Fitting a minibinder to an HNH endonuclease

How does a small helical protein grip a surface that mixes greasy side chains, charges and exposed backbone? This site on an HNH endonuclease spreads all three across a helix and nearby loops and strands. A binder has to cover the nonpolar parts while leaving polar groups either water or a partner.

Target sequence: MTTDDIWAEPYITEWNEDLTREHVKGRSMGWCEWCGKQHGTDMHHRRNRSQGGQWHPANVVHLCRDCHHWVTTNPADAEAVGLTLTHGQDLYDTPIALPLHDIYLHDNYLPKGRNA

Starting binder, 83 residues: NDEELREIALAAVKPAVLLTKELGEEDPEYVNRYMERLKEMFRQMPQFLEEAIELLEKNRGKNGEYVEKVKEILEEVKKEVEQ

Computed backbone of the complex, before any changes:
């Protein structure tokens, strides 16, 4: 793991699965970012990998199994709240309200405040 | 599952530093709420405080101002739990 580079610059130019998982686990403090009531167990991609989605903190949300199941079985509702991105939506311009954080994801892949 | 809890506790300090840097002026209320959640987590897992503080100091680098702010928060919790 190359953790020194992660600390040096918030505009990290090379994210990968390990770095993203570490960041998202830390951001969530181990909780499901959607319900806030169960531990996160799944790393959900807002734009899935088959559609070109990457391991990146702005694209990945820590979910419990139940919320991940809900996202998978309710794609229209997930899209309406930003948990799933459709073709043409820009990752950095499509905010998501995460109830655990009471904020939106920042265009720098960090949580974004409700009033930002 | 103490190792998993340790990984979570240590992983939380970098996002705290980045949030302080990126949003400390633009959305201080959010940053304060995040820091309160960070403090509560460490109150419940005080055994990881020293390692988290070491991690912050090891990675002071060019973000030293923001690292120091987060470190002060963890030191506050350390004093609280030692009482």
């Amino acid at each position: 793991m190359t953790t020194d580079d992660i600390w040096a610059e918030p505009y990290i130019t090379e994210w990968n699965e390990d770095l993203t998982r570490e960041h998202v686990k830390g951001r969530s403090m181990g909780w499901c970012e959607w319900c806030g009531k169960q531990h996160g167990t799944d790393m959900h991609h807002r734009r899935n990998r088959s559609q070109g989605g990457q391991w990146h903190p702005a694209n990945v949300v820590h979910l419990c199994r139940d919320c991940h199941h809900w996202v998978t079985t309710n794609p229209a509702d997930a899209e309406a709240v930003g948990l799933t991105l459709t073709h043409g939506q820009d990752l950095y311009d499509t905010p998501i309200a995460l109830p655990l954080h009471d904020i939106y994801l920042h265009d720098n892949y960090l949580p974004k405040g409700r009033n930002a | 599952n103490d190792e998993e809890l340790r990984e979570i506790a240590l992983a939380a300090v970098k996002p705290a530093v980045l949030l302080t840097k990126e949003l400390g002026e633009e959305d201080p209320e959010y940053v304060n709420r995040y820091m309160e959640r960070l403090k509560e987590m460490f109150r419940q897992m005080p055994q990881f405080l020293e390692e988290a503080i070491e991690l912050l100091e090891k990675n002071r680098g060019k973000n030293g101002e923001y690292v120091e702010k987060v470190k002060e928060i963890l030191e506050e919790v350390k004093k609280e739990v030692e009482q």

All structures and outcomes here are computed, and none is confirmed by measurement. Each step is compared with the baseline, the best design so far.

Is isoleucine in place of the binder's Val17 beneficial, detrimental or neutral? Prediction: neutral, so the baseline stays. The larger side chain in helix 1 rests against target Trp7, which valine only grazes, but the fuller contact brings no clear advantage.

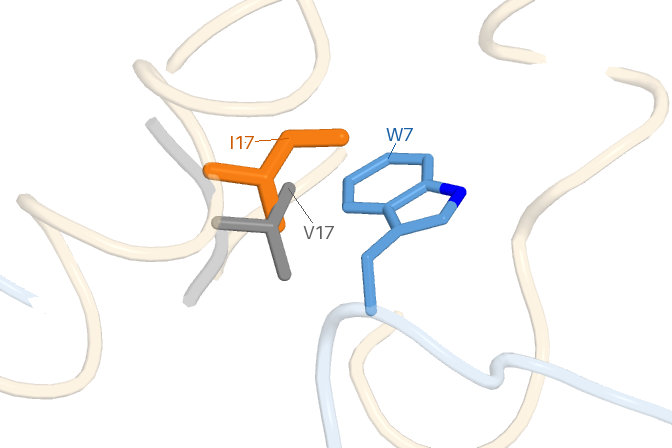
Isoleucine (orange) in place of Val17 (gray), with target Trp7 (blue). The close-ups each come from a single predicted structure, whose polar contacts are dashed; the discussion ignores those that don't recur across predictions.

Would I regret ordering aspartate in place of Leu38? Prediction: probably, as binding gets much worse. This helix 2 leucine lies against target Met29, and the variant cannot be placed reliably. Burying a charge beside methionine is likely costly.

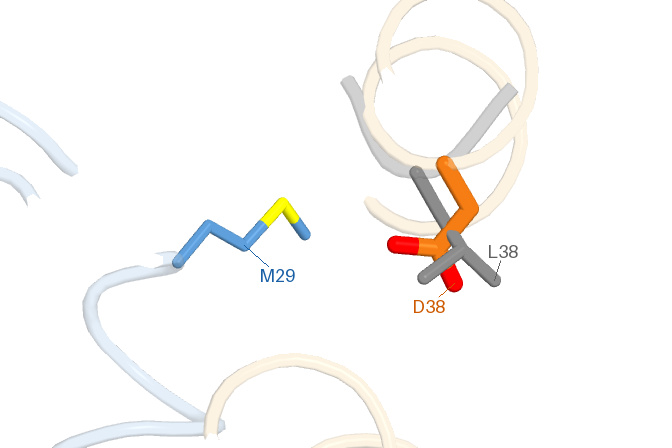
Aspartate in place of Leu38, overlaid on the earlier pose beside target Met29.

Are arginine in place of Lys21 and phenylalanine in place of Leu38 bad news for binding? Prediction: no, they are very good news, and both enter the baseline. Binder position 21 trades contact with target Pro10 for a hydrogen bond to the backbone of target Ala8, while the phenylalanine stays on target Met29. Arginine's reach or the broader ring could help, but neither can be credited alone.

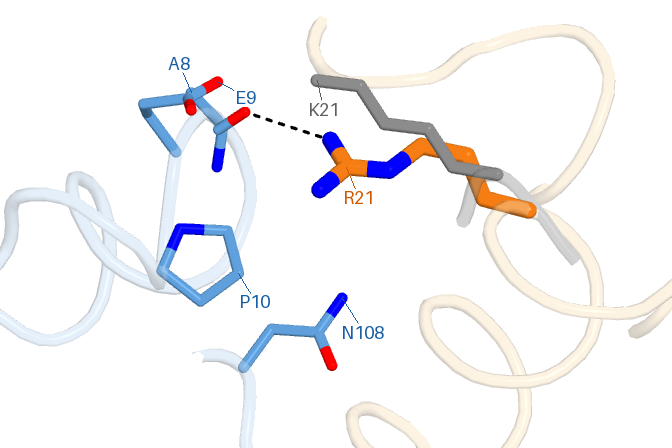
Arginine in place of Lys21, with target Ala8, Glu9, Pro10 and Asn108.

Which label fits isoleucine in place of Glu26 plus phenylalanine in place of Leu56? Prediction: strongly detrimental. Binder loop position 26 has no lasting target contact in either form, and position 56 in helix 3 still meets target Trp7. The binder shifts and loses contacts with target Arg27, and either change could be responsible.

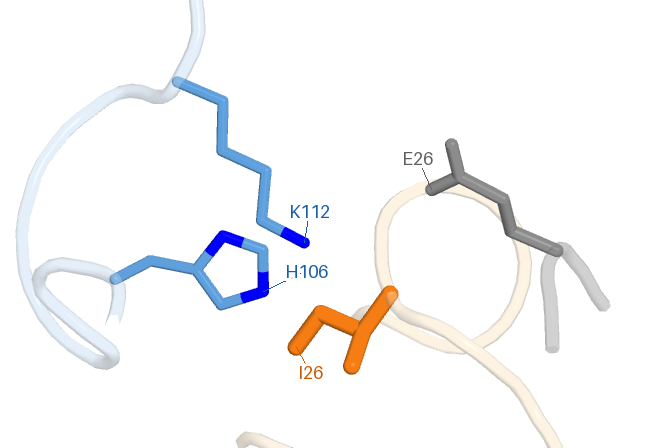
Isoleucine in place of Glu26, with target His106 and Lys112 and the old binder overlaid on the new pose.

Is histidine in place of Tyr30 an order I'd regret? Prediction: probably, since binding weakens. The helix 2 tyrosine spans target His101 and Pro111. Histidine keeps only His101, perhaps because its smaller ring cannot reach across.

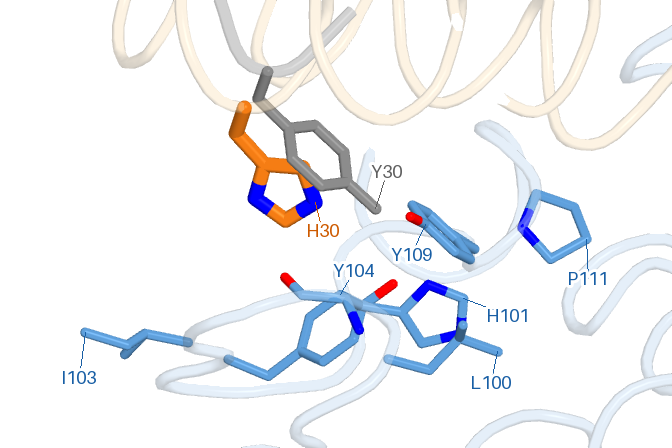
Histidine in place of Tyr30, near target His101, Ile103 and Pro111.

May I ask whether serine in place of Lys62 is bad news? Prediction: yes, very bad. The loop lysine just brushes target Ala8, and serine makes no stable contact. Binder Leu18 also leaves target Pro10, though these modest differences hardly explain so large a loss.

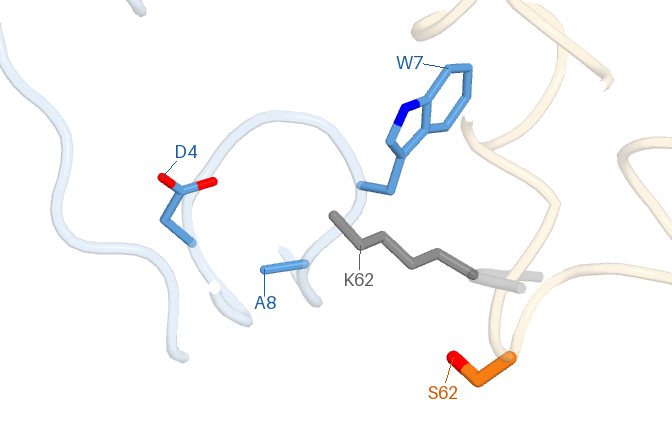
Serine in place of Lys62, with target Asp4, Trp7 and Ala8.

Does aspartate in place of Glu26 help, harm or do nothing? Prediction: it harms binding. Neither acid holds on to the target. Binder Tyr34 moves its hydrogen bond from the backbone of target Arg27 to that of Gly26, which offers no clear explanation.

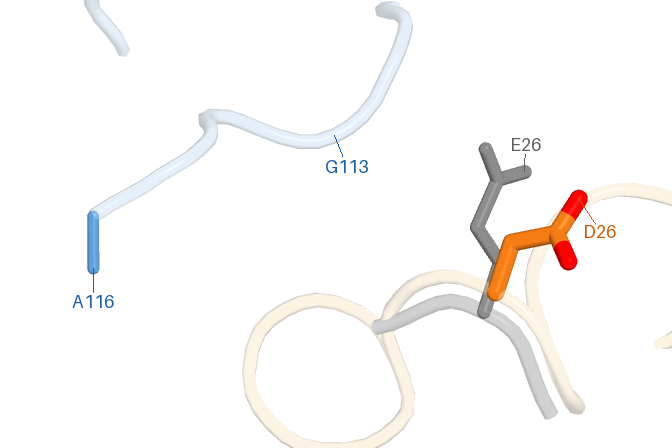
Aspartate in place of Glu26, with target Gly113 and Ala116.

Would I be sorry to order glutamate in place of Ala12? Prediction: probably, because binding falls sharply. The alanine sits against target Gly26, and with glutamate no dependable binding arrangement emerges. The helices presumably approach too closely here to admit a long, charged side chain.

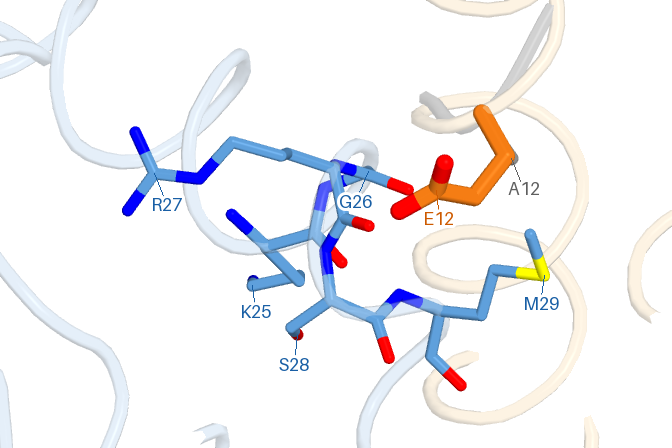
Glutamate in place of Ala12, overlaid on the earlier pose beside target Lys25 through Met29.

Is alanine in place of Ile8 bad news? Prediction: yes, binding is far weaker. Isoleucine in helix 1 covers target Lys25, Met29 and Gly30, which alanine scarcely reaches. The binder shifts, and the contacts it picks up elsewhere apparently cannot replace that nonpolar bulk.

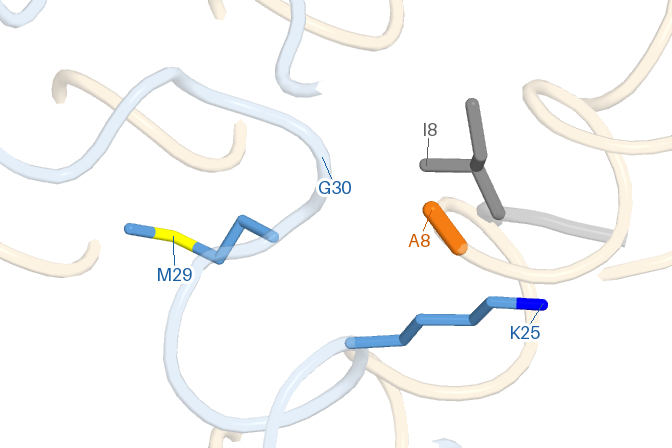
Alanine in place of Ile8, with target Lys25, Met29 and Gly30.

How should we label phenylalanine in place of Arg37? Prediction: strongly detrimental. The helix 2 arginine lies along target Met29 and Leu100, whereas the variant's placement is uncertain. A flexible chain with a water-loving tip may fit where a rigid ring does not.

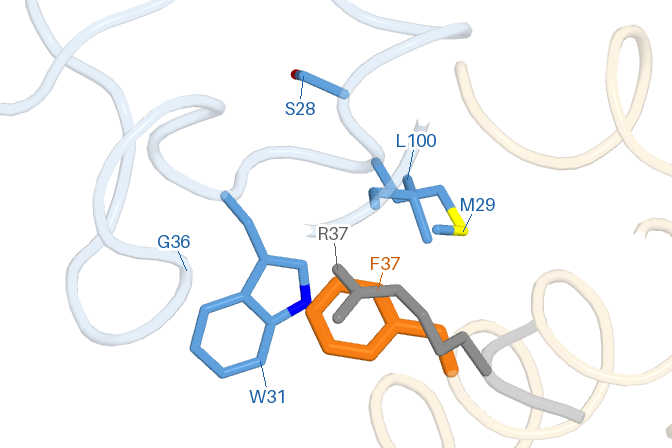
Phenylalanine in place of Arg37, near target Met29, Trp31 and Leu100.

Would I regret isoleucine in place of Leu18 together with tyrosine in place of Leu56? Prediction: probably, as binding is much poorer. Binder position 18 gives up target Pro10 and Leu110 for a glancing touch on Asn108, and position 56 loses target Trp7. Either loss of nonpolar packing could account for the drop.

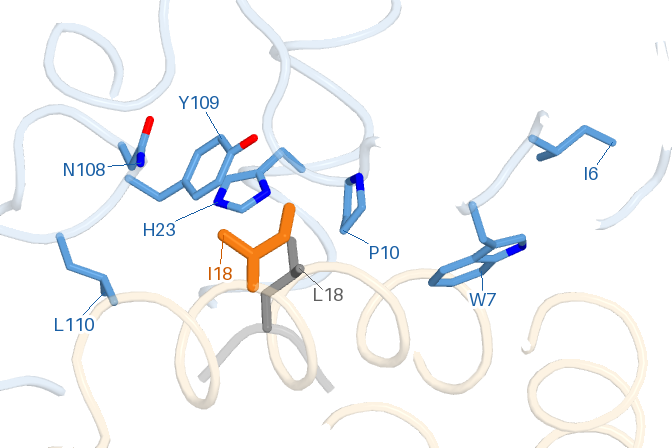
Isoleucine in place of Leu18, near target Pro10, Asn108 and Leu110.

Does isoleucine in place of Val67 spell bad news? Prediction: yes, binding worsens. Neither side chain in helix 4 keeps a contact with the target, and binder Arg21 actually gains one with target Pro10. The contacts leave this result unexplained.

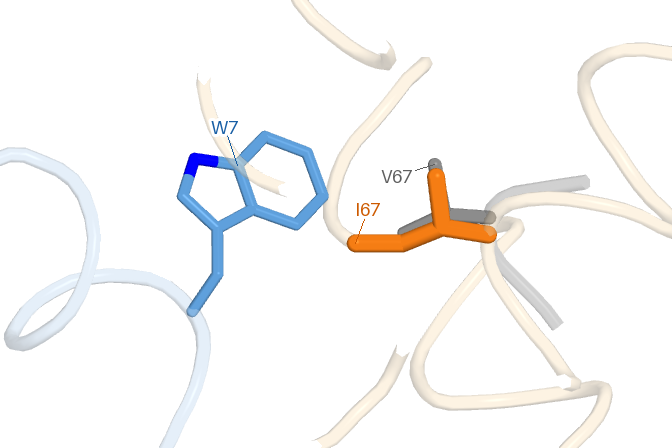
Isoleucine in place of Val67, with target Trp7.

Are asparagine in place of Ala11 and arginine in place of Tyr30 beneficial, detrimental or neutral? Prediction: highly detrimental. The binder shifts, and position 11 loosens against target Glu22. Position 30 exchanges packing on target His101 and Pro111 for a salt bridge to Asp102. The blame cannot be divided, but a new charge pair is no guarantee of a gain.

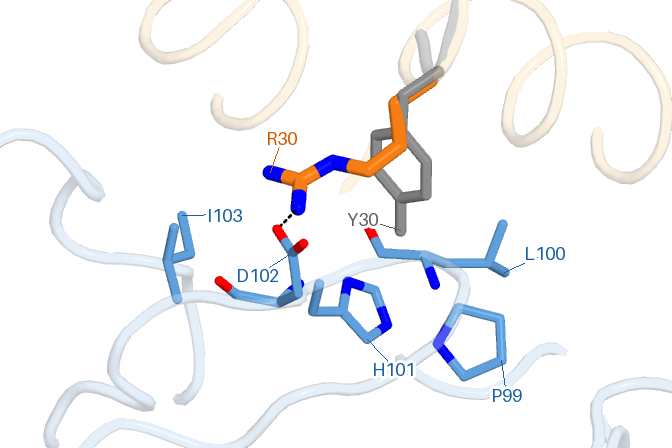
Arginine in place of Tyr30, near target His101 and Asp102, with the old binder overlaid on the new pose.

Would I regret ordering lysine in place of the binder's Glu22? Prediction: probably, since binding declines. Glutamate touches target His106 and hydrogen-bonds to Asn108, while lysine rests on target Leu110 instead. Its side chain cannot accept a hydrogen bond, which may explain the loss.

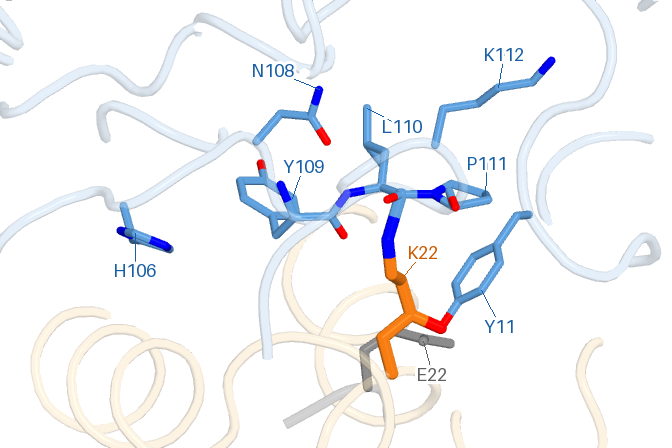
Lysine in place of binder Glu22, near target His106, Asn108 and Leu110.

Is it bad news to put leucine in place of both Arg37 and Phe38? Prediction: yes, very bad. Both baseline residues touch target Met29, and the variant finds no convincing fit. The starting design docks with Leu38, so suspicion falls on losing the arginine, though this step does not isolate it.

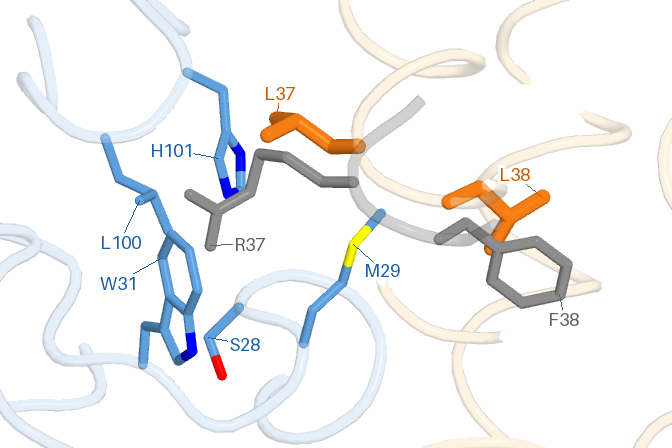
Leucines in place of Arg37 and Phe38, near target Met29 and Leu100.

What label suits glutamine in place of Arg33? Prediction: detrimental. The helix 2 arginine has no regular partner on the target, and glutamine merely skims target Asp102. Lost long-range attraction to that acid is possible, but the contacts do not settle it.

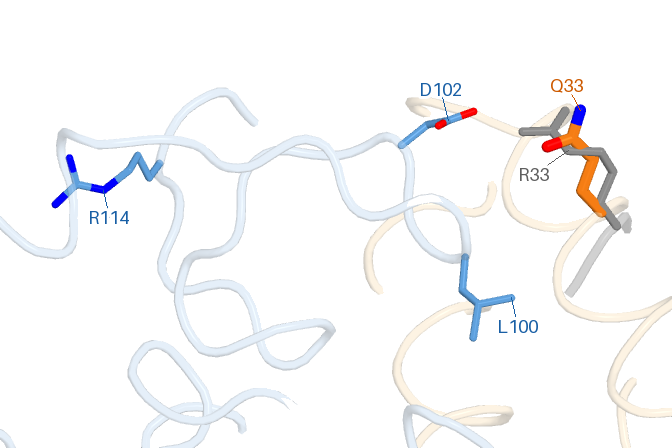
Glutamine in place of Arg33, with target Leu100, Asp102 and Arg114.

Is phenylalanine in place of Pro15 something I'd regret ordering? Prediction: no, it improves binding and joins the baseline. The ring keeps proline's contacts with target Gly26 and Arg27 and adds His23 and Leu110. It plausibly fills spare room, and removing proline may also steady helix 1. Elsewhere, binder Arg21 gains a salt bridge to target Glu9, while binder Ala12 leaves target Gly26.

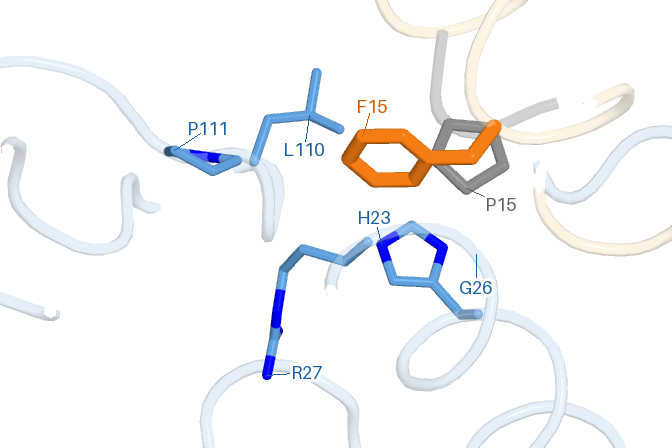
Phenylalanine in place of Pro15, near target His23, Gly26, Arg27 and Leu110.

The best design carries Phe15, Arg21 and Phe38. It is predicted to bind far better than the start, with a confidently modelled interface.

Final sequence: NDEELREIALAAVKFAVLLTRELGEEDPEYVNRYMERFKEMFRQMPQFLEEAIELLEKNRGKNGEYVEKVKEILEEVKKEVEQ

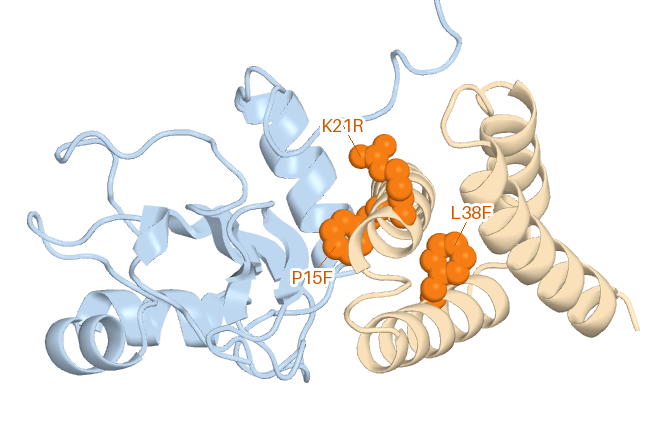
The final complex, with the target pale blue, the binder pale orange and the changed side chains as orange spheres.

The predictions favor nonpolar bulk along the binder's first helix: Ile8 on target Met29 and Gly30, Phe15 between the target helix and Leu110, and Leu18 on target Pro10 and Leu110. Binder position 12, and possibly 11, is best kept small. In helix 2, they favor Tyr30 across target His101 and Pro111, and Arg37 along target Met29 and Leu100. Phe38 is supported only jointly with Arg21, and is not among the final model's direct contacts.

Around that core, the favored binder pairs Arg21 and Lys62 with target Glu9, Lys14 with target Glu22, and Glu7 with target Lys25. The predictions argue against acids at binder positions 12 and 38, shortening Ile8 or Lys62, replacing Arg37 with a greasy residue, and reversing the charge of binder Glu22. Even mild changes at binder positions with no apparent contact can weaken predicted binding.